# Reworking a Minibinder Against an Lrp/AsnC Family Regulator

The target is an Lrp/AsnC family transcriptional regulator from *Phenylobacterium aquaticum*; the sequence shown may be one domain of it.

Target sequence: MDETVEIRKIARLTAEYMISMVGLLTQSTGMDPTDILILNAVAAANVAHLLEDPEKVGVYWSKGMTIPFEARRPITSLAISESLGLPRETCRRRIKGLVAAGLLERMPGGLMAVQERADPVLMATTYAANAQLFRKLVRKLRKHGVEV

Starting minibinder, the first running best: GREATYVDVEVEGEPDVTVEINGDPVDVRRTDDGDIVVDVESPDGVNVLVDADRTSDNKWEANVEVESPSDVDVDVDVDGNEIELTIDAADPSV

This is the structural model for those sequences.
């Protein structure tokens, strides 16, 4: 397949997944998309050090386990604003609101996303919906000749 | 690489925040909500965020974040409600 055509197919089909997931999250939580983005960026950063090495995360995943909170690493608000390209003042105000709402927690070293403890049913539902949307993305990619 | 310094403290009374980078004082501002904020990025790649806000009648929470190259010396001193941040970057001249 022409690499240029393949890259464009990937761009179009992954955009559908991203938009569907954002819509799902805003409707299920009632949260502003910026708050959702920051919350998920913190959550991703909290486990990034484990996901970089299949052996590290494999301690949990090979046993069918979720990553425990004590294995996660906090992240600073400066790092979040830098990674998202959002103004620091915007991130500062949003993070304070998320902490006040009990969705983020401040601890030594920075911020931890704690929505899994605060609302485990919502998070389980969200993870299942994400998996469904991702599998749909994979099926569409294969249907259009993208090897995955 | 890059290093991070993080301090999160509760103090009684409004914090007195001073920040110096390479001997130069940094502006401390108050937001419309009454928070005390320092938000600066130096040419050396030092990023500083100090954020202090009132949590109750006589209590404040102050969060200090510094991200810097590993050769920058960061000192955070908290004494009562006095928060002093001193940052000395490596000399860029040779």
């Amino acid at each position: 397949m022409d690499e240029t055509v393949e890259i464009r197919k990937i761009a179009r089909l992954t955009a559908e997944y991203m938009i569907s997931m954002v819509g799902l999250l805003t409707q299920s939580t009632g949260m502003d998309p910026t708050d959702i983005l920051i919350l998920n960026a913190v959550a991703a950063a909290n486990v990034a050090h484990l996901l970089e090495d299949p052996e590290k995360v494999g301690v949990y995943w090979s046993k069918g386990m979720t990553i425990p909170f004590e294995a996660r690493r906090p992240i600073t608000s400066l790092a979040i604003s830098e990674s998202l390209g959002l103004p620091r003042e915007t991130c500062r105000r949003r993070i304070k609101g998320l902490v006040a709402a009990g969705l983020l927690e401040r601890m030594p070293g920075g911020l931890m996303a704690v929505q899994e403890r605060a609302d485990p049913v919502l998070m389980a539902t969200t993870y299942a919906a994400n998996a469904q949307l991702f599998r749909k993305l994979v099926r569409k990619l294969r249907k259009h000749g993208v090897e995955v | 690489g890059r290093e991070a310094t993080y301090v999160d403290v509760e103090v009684e009374g409004e914090p007195d925040v001073t920040v110096e980078i390479n001997g130069d004082p940094v502006d401390v501002r108050r937001t419309d909500d009454g928070d005390i904020v320092v938000d600066v990025e130096s040419p050396d790649g030092v990023n500083v965020l100090v954020d202090a806000d009132r949590t109750s009648d006589n209590k404040w929470e102050a969060n200090v974040e510094v991200e810097s190259p590993s050769d920058v010396d960061v000192d955070v001193d908290v004494d009562g409600n006095e928060i002093e941040l001193t940052i000395d970057a490596a000399d860029p001249s040779v």

The structures and binding effects described here were all computed, not measured, and could be wrong.

## Asparagine 47 to valine, with glutamate 61 to arginine

It was asparagine 47 to valine and glutamate 61 to arginine that were evaluated together, and the resulting binder was predicted to be tighter than the running best. Both mutations were carried forward.

Position 47 lies on the binder's strand 5. Asn47 had hydrogen-bonded to the target's Arg88 and packed against it; Val47 packed on both Arg88 and Leu78, a helical residue of the target. Position 61, on strand 6, had sat at the edge of contact with the target's Arg106, and Arg61 made no lasting contact. Elsewhere, the binder's Leu49 gained packing on Arg88, while Val40 lost a backbone hydrogen bond to Arg88 and Glu65 lost packing on Leu78. The gain may reflect nonpolar valine suiting nonpolar Leu78, although the pair was not separated.

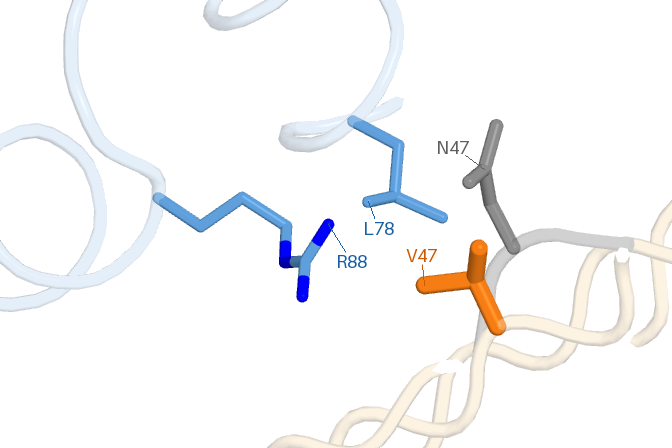
Asparagine 47 to valine, with the old side chain in gray, the new one in orange, and the target's Leu78 and Arg88 in blue. Throughout, dashed lines are the polar contacts of just the one model drawn; the text follows the consensus of the predictions, so the two can differ.

## Tyrosine 6 to aspartate, with glutamate 41 to lysine

With tyrosine 6 to aspartate and glutamate 41 to lysine in place, the target was predicted to be engaged far worse than by the running best. Neither mutation was kept.

In the running best, Tyr6 on strand 1 packed against a loop of the target formed by Pro108, Gly109 and Gly110. Glu41 on strand 4 formed a salt bridge with the target's Arg88. The prediction gave no trustworthy placement for the new design, so its contacts cannot be read. A likely contributor is charge: Lys41 would have put a positive side chain where a negative one had paired with Arg88.

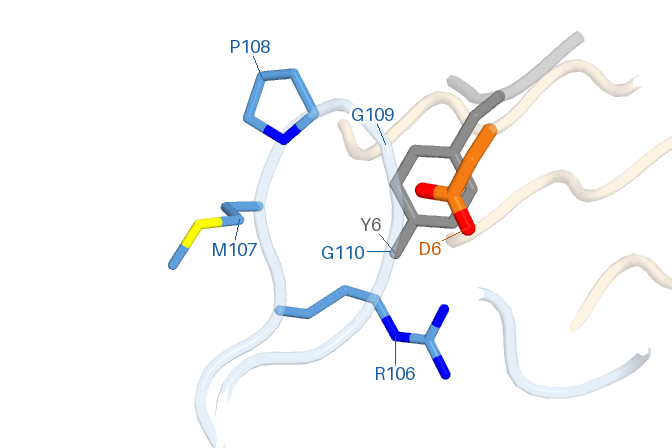
Tyrosine 6 to aspartate, shown with the target's Arg106, Met107, Pro108, Gly109 and Gly110.

## Aspartate 51 to isoleucine, with asparagine 63 to aspartate

Binding to the target was examined for the variant with aspartate 51 to isoleucine and asparagine 63 to aspartate, and the predicted result was a loss relative to the running best. The running best stood.

Asp51, on strand 5, had formed salt bridges with the target's Arg92 and Lys96 and packed on Arg92. Ile51 kept only the packing. On strand 6, Asn63 had made marginal contact with the target's Arg106, whereas Asp63 formed a salt bridge with it. The binder's Asp33 gained salt bridges with Arg92 and Lys96, and Asp53 gained one with Arg106, but Val37 lost its packing on Arg92 and Glu41 its salt bridge with Arg88. The new ionic contacts apparently did not compensate for what was lost, perhaps because uncharged isoleucine could not pair with two basic residues.

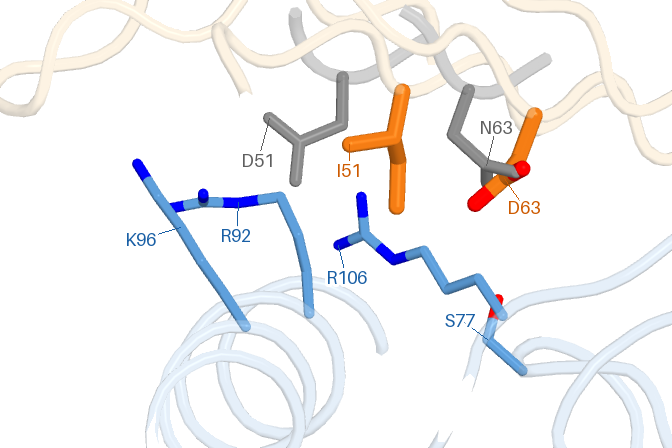
Aspartate 51 to isoleucine and asparagine 63 to aspartate, shown with the target's Ser77, Arg92, Lys96 and Arg106.

## Valine 40 to threonine, with glutamate 41 to tryptophan

Here is what valine 40 to threonine and glutamate 41 to tryptophan did to this binder together: they were predicted to lower its affinity greatly. Both were dropped.

These neighbors sit on strand 4. Val40 had only marginal contact with the target's Arg88, while Glu41 held a salt bridge with it. No reliable arrangement of the new complex emerged, so there were no new contacts to compare. Tryptophan is large and uncharged, and the absence of a negative partner for Arg88 is a plausible part of the loss.

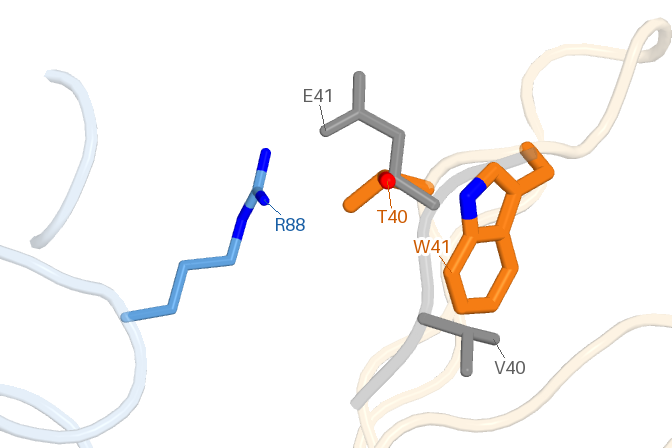
Valine 40 to threonine and glutamate 41 to tryptophan, shown with the target's Arg88.

## Aspartate 51 to glutamate, with glutamate 65 to histidine

It was aspartate 51 to glutamate and glutamate 65 to histidine that were evaluated, and the resulting binder was predicted to be far looser than the running best. The running best was unchanged.

Asp51 had paired with the target's Arg92 and Lys96. Glu65, on strand 6, had packed on the target's Thr76 and Ser77, and its side chain had hydrogen-bonded to Ser77 and to the backbone of Ser77 and Leu78. The binding mode of the new design could not be predicted with confidence. Glu51 kept the negative charge on a longer side chain, so charge loss cannot be the issue there; histidine's different shape and missing carboxylate at position 65 may have mattered more.

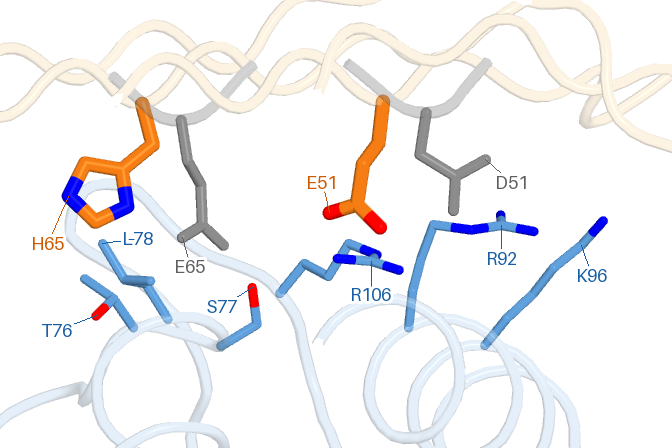
Aspartate 51 to glutamate and glutamate 65 to histidine, shown with the target's Thr76, Ser77, Leu78, Arg92, Lys96 and Arg106.

## Aspartate 33 to glutamate, with glutamate 65 to tyrosine

With aspartate 33 to glutamate and glutamate 65 to tyrosine in place, the target was predicted to be engaged far worse than by the running best. Neither was carried forward.

Asp33, in a binder loop, had no lasting contact with the target in the running best, and glutamate preserved its charge. Glu65 was the residue bonded to Ser77 and the backbone of Ser77 and Leu78. The new complex was too uncertain for its contacts to be interpreted. One possible reason is that tyrosine, bulkier and without a carboxylate, could not replace glutamate among these small and polar contacts.

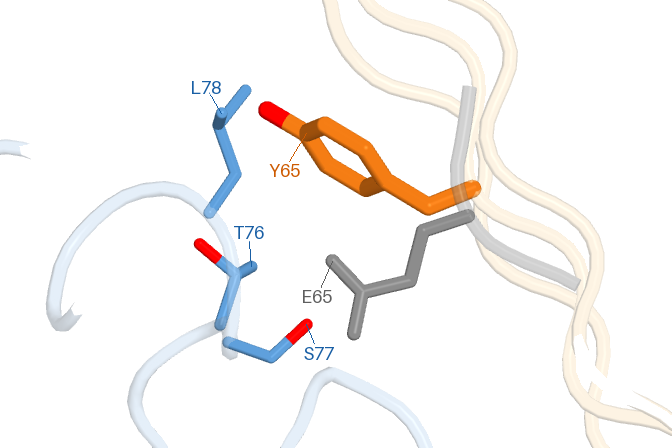
Glutamate 65 to tyrosine, shown with the target's Thr76, Ser77 and Leu78.

## Arginine 29 to tryptophan, with leucine 49 to isoleucine

Binding to the target was examined for the variant with arginine 29 to tryptophan and leucine 49 to isoleucine, and the predicted result was a large loss relative to the running best. Both mutations were set aside.

Arg29, on strand 3, had formed a salt bridge with Glu89, an acidic residue on a target helix. Leu49, on strand 5, had packed on the target's Leu78 and Arg88. The prediction did not settle on a credible pose for the variant. Isoleucine is as nonpolar as leucine and similar in size, whereas tryptophan cannot supply the positive charge that had paired with Glu89, so position 29 is the likelier source of trouble.

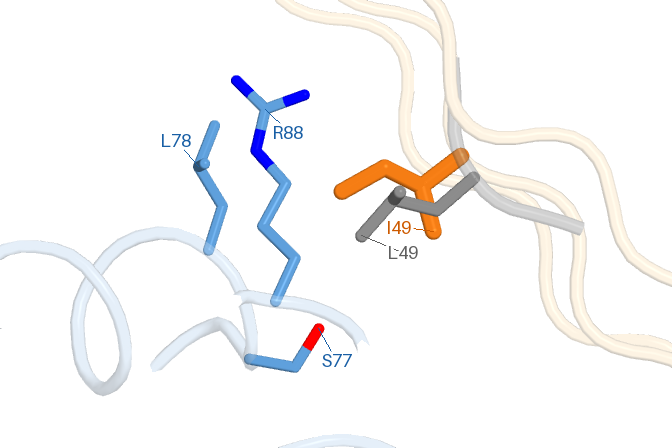
Leucine 49 to isoleucine, shown with the target's Ser77, Leu78 and Arg88.

## Tyrosine 6 to asparagine, with aspartate 39 to alanine

Here is what tyrosine 6 to asparagine and aspartate 39 to alanine did to this binder: in the prediction, they lowered affinity greatly. The running best was retained.

Tyr6 had packed on the target's Pro108, Gly109 and Gly110. Asp39, on strand 4, had formed a salt bridge with Arg88 and packed on it, despite lying near the like-charged Glu89 of the target. How the new design would sit on the target remained unresolved. Alanine has no charge to offer Arg88, which probably contributed, but the change at position 6 came with it and the two cannot be told apart.

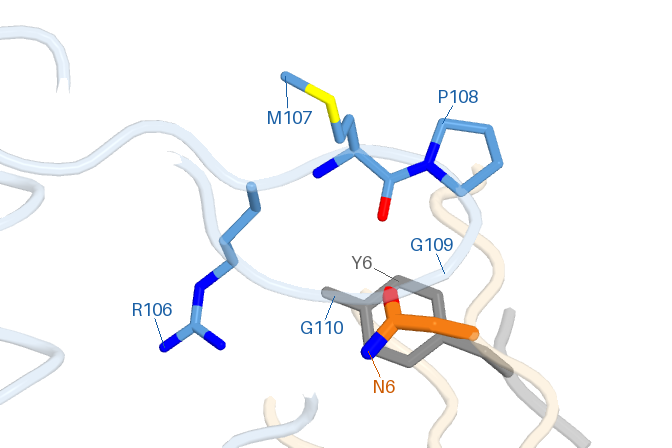
Tyrosine 6 to asparagine, shown with the target's Arg106, Met107, Pro108, Gly109 and Gly110.

## Arginine 29 to threonine, with aspartate 39 to alanine

It was arginine 29 to threonine and aspartate 39 to alanine that were evaluated, and the resulting binder was predicted to be much looser than the running best. Neither mutation was adopted.

Both positions had carried salt bridges: Arg29 with the target's Glu89, and Asp39 with the neighboring Arg88. The variant's placement was not dependable enough to show what replaced them. Threonine and alanine are both uncharged, so the loss of two ionic pairings at once is a reasonable explanation, though not proof that either one was decisive.

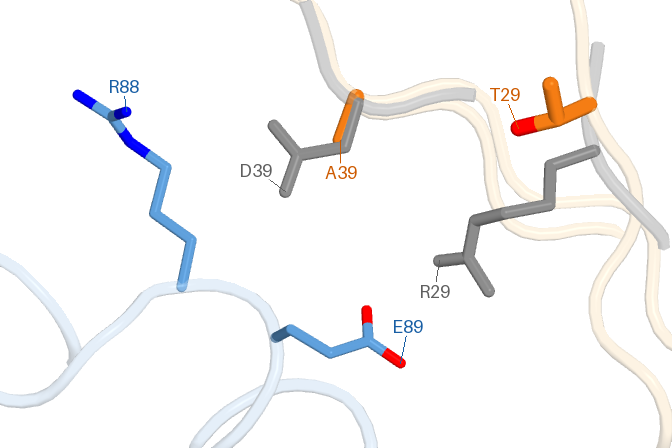
Arginine 29 to threonine and aspartate 39 to alanine, shown with the target's Arg88 and Glu89.

## Tyrosine 6 to phenylalanine, with valine 37 to methionine

With tyrosine 6 to phenylalanine and valine 37 to methionine in place, the target was predicted to be engaged far worse than by the running best. The design was not carried forward.

Phenylalanine keeps tyrosine's aromatic ring and lacks only its hydroxyl. Val37, on strand 4, had packed on the target's Arg92, and methionine is a longer nonpolar residue. Both changes look mild on paper, yet no convincing pose was found. The earlier contacts, which were all packing, do not explain so large a loss, and the pairing leaves its source open.

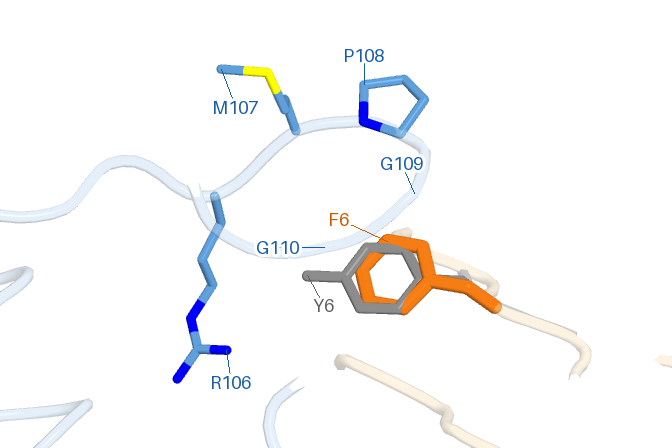
Tyrosine 6 to phenylalanine, shown with the target's Arg106, Met107, Pro108, Gly109 and Gly110.

## Aspartate 33 to tryptophan, with aspartate 51 to tyrosine

Binding to the target was examined for the variant with aspartate 33 to tryptophan and aspartate 51 to tyrosine, and the predicted result was a severe loss relative to the running best. Both were rejected.

Asp33 had no lasting contact of its own, while Asp51 bridged to the target's Arg92 and Lys96. The modelled complex was not firm enough to reveal new contacts. The mutations replaced two acidic residues with large aromatic ones, and losing negative charge opposite a basic patch probably hurt.

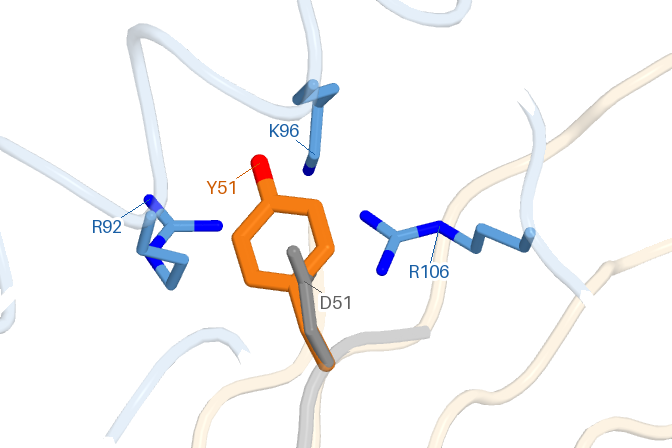
Aspartate 51 to tyrosine, with the variant laid onto the earlier design's pose near the target's Arg92, Lys96 and Arg106.

## Aspartate 39 to phenylalanine, with glutamate 65 to alanine

Here is what aspartate 39 to phenylalanine and glutamate 65 to alanine did to this binder: they were predicted to lower its affinity greatly. The running best stayed in place.

Asp39 had supplied a salt bridge to the target's Arg88, and Glu65 the hydrogen bonds to Ser77 and the backbone of Ser77 and Leu78. Once more, the new interface could not be modelled with assurance. Neither replacement side chain can form a salt bridge or a conventional hydrogen bond, which fits the loss without dividing it between the two positions.

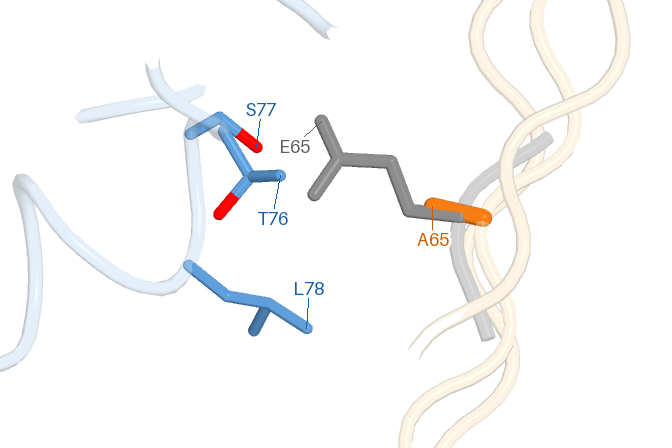
Glutamate 65 to alanine, with the variant laid onto the earlier design's pose near the target's Thr76, Ser77 and Leu78.

## Valine 47 to alanine, with leucine 49 to isoleucine

It was valine 47 to alanine and leucine 49 to isoleucine that were evaluated, and the resulting binder was predicted to be looser than the running best. Neither was kept.

Val47 had packed on the target's Leu78 and Arg88; Ala47 reached only Leu78. Ile49 kept the packing of Leu49 on both residues. The binder's Glu67, on strand 6, also lost its packing on Leu78. The smaller side chain at position 47 is the likelier cause, since the contacts at 49 were preserved.

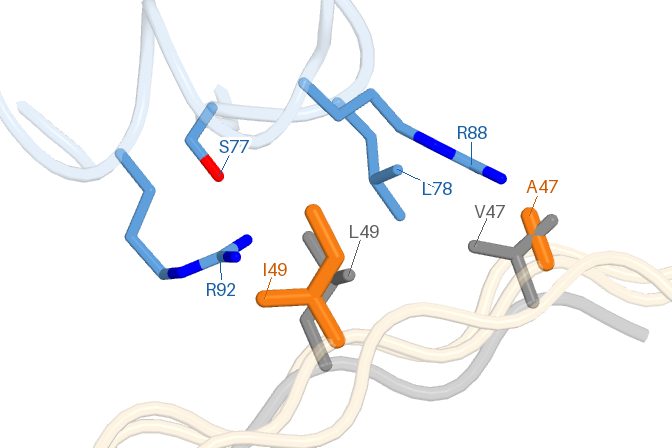
Valine 47 to alanine and leucine 49 to isoleucine, shown with the target's Ser77, Leu78, Arg88 and Arg92.

## Aspartate 53 to threonine, with asparagine 63 to valine

With aspartate 53 to threonine and asparagine 63 to valine in place, the target was predicted to be engaged better than by the running best. Both mutations were carried forward.

On strand 5, position 53 made only marginal contact with the target's Lys96 before and after the change. On strand 6, Asn63 had scarcely met the target's Arg106, whereas Val63 packed on it. Glu65 lost its packing on Ser77 and its hydrogen bond to that residue's backbone. The improvement may come from valine packing against the nonpolar part of the arginine side chain, though threonine 53 arrived with it.

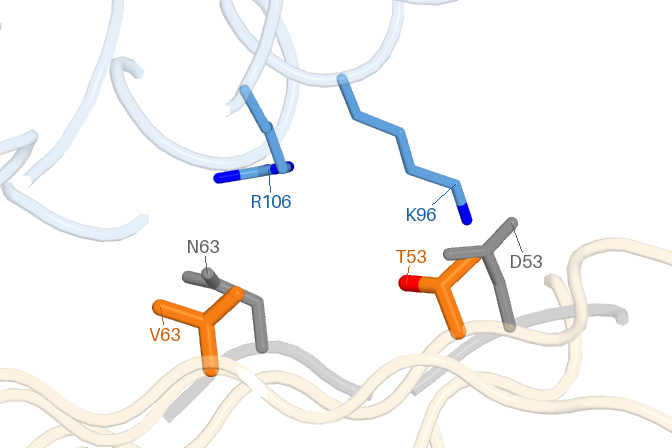
Aspartate 53 to threonine and asparagine 63 to valine, shown with the target's Lys96 and Arg106.

## Lysine 59 to leucine, with glutamate 67 to lysine

Binding to the target was examined for the variant with lysine 59 to leucine and glutamate 67 to lysine, and the predicted result was a gain over the running best. Both mutations were carried forward.

Position 59, on strand 6, had no lasting target contact before or after. Glu67 had packed on the target's Leu78 while lying near Glu82, a residue of like charge. Lys67 still packed on Leu78 and also formed a salt bridge with Glu82. On strand 1, Arg2 gained packing on the target's Ala79, and Ala4 gained packing and a backbone-to-backbone hydrogen bond with Gly109, while Tyr6 lost its packing on Gly109 and Gly110. Turning a repulsion into an attraction at position 67 is the most likely reason for the gain.

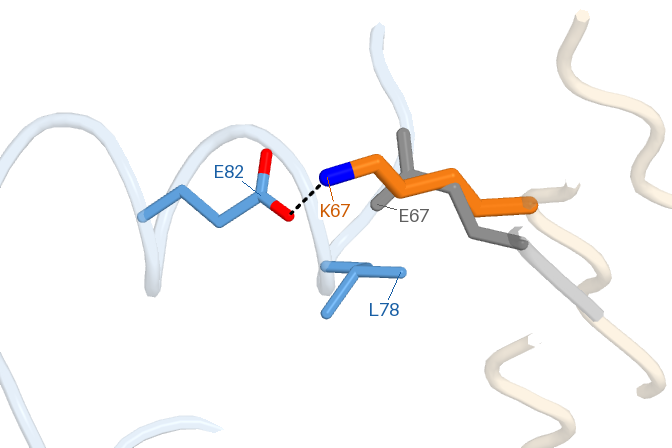
Glutamate 67 to lysine, shown with the target's Leu78 and Glu82.

## Asparagine 22 to aspartate, with isoleucine 87 to valine

Here is what asparagine 22 to aspartate and isoleucine 87 to valine did to this binder: they were predicted to leave its affinity about unchanged. The running best was kept.

Position 22 lies in a loop and position 87 on strand 8. Neither had a lasting contact with the target before or after mutation, which fits the near parity.

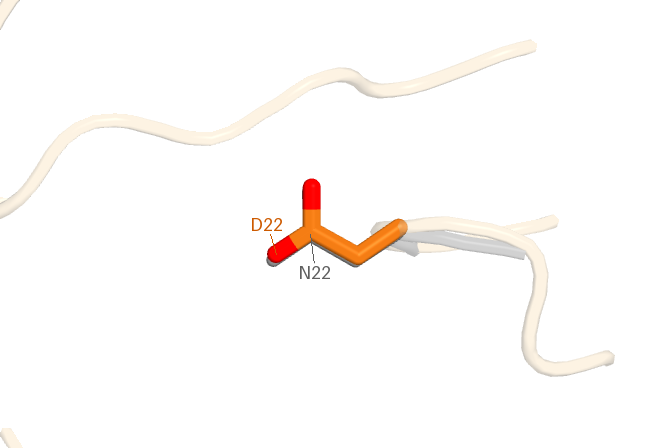
Asparagine 22 to aspartate, at a site with no target residue close enough to be drawn.

## Glutamate 41 to glycine, with threonine 53 to valine

It was glutamate 41 to glycine and threonine 53 to valine that were evaluated, and the resulting binder was predicted to be far looser than the running best. Neither was carried forward.

Glu41 had formed its salt bridge with the target's Arg88, and Thr53 had packed on Lys96. The variant yielded no pose worth interpreting. Glycine has no side chain with which to pair with Arg88, a probable contributor, while the share due to valine 53 is unknown.

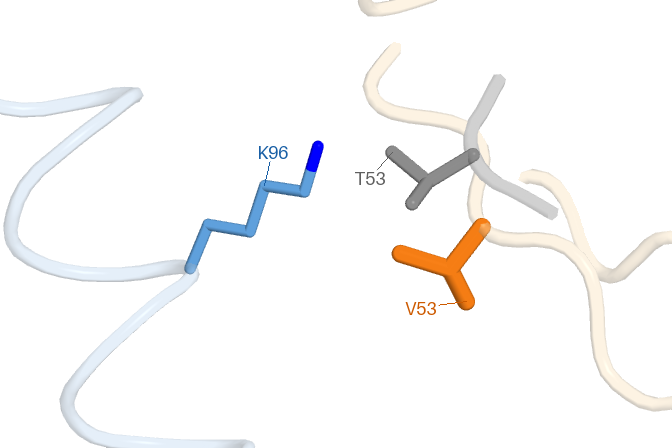
Threonine 53 to valine, with the variant laid onto the earlier design's pose near the target's Lys96.

## The final design

The overall best was the design that introduced leucine 59 and lysine 67, which also carried valine 47, arginine 61, threonine 53 and valine 63. It was predicted to bind far better than the starting design.

Final minibinder: GREATYVDVEVEGEPDVTVEINGDPVDVRRTDDGDIVVDVESPDGVVVLVDATRTSDNLWRAVVEVKSPSDVDVDVDVDGNEIELTIDAADPSV

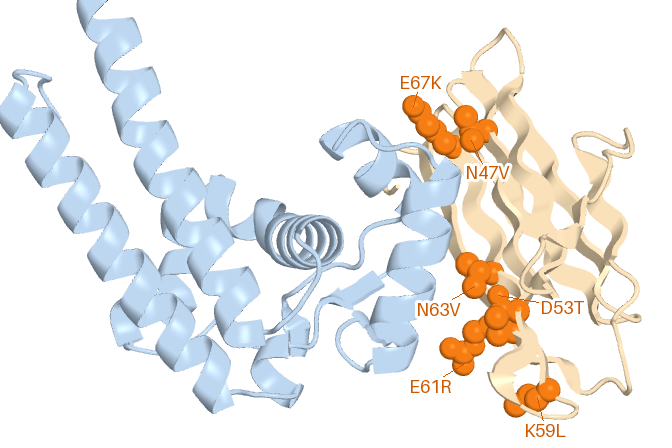
The whole final complex, with the target in pale blue, the binder in pale orange, and the side chains that differ from the start as orange spheres.

## What this target wants from a binder

The predictions favor acidic side chains opposite the target's basic helical residues, Arg88, Arg92 and Lys96. In the final model, Asp33, Asp35, Asp39, Glu41 and Asp51 all formed salt bridges there. Every replacement that removed the charge at 39, 41 or 51 accompanied a predicted loss, although always with a second mutation. Charge alone may not suffice at 51, since glutamate also appeared in a failing pair.

Where the target is acidic, the preference reverses. Arg29 suits Glu89, and Lys67 suits Glu82; uncharged residues at 29 are best avoided.

Around Leu78, a nonpolar residue larger than alanine is favored at 47, and leucine is the safer choice at 49. Valine at 63 appears to suit Arg106. Glutamate should be kept at 65, where histidine, tyrosine and alanine all featured in large predicted losses. Tyrosine should be kept at 6, beside the target's loop, even though the failure of the phenylalanine pair remains unexplained. Positions far from the target, such as 22 and 87, offer little to gain.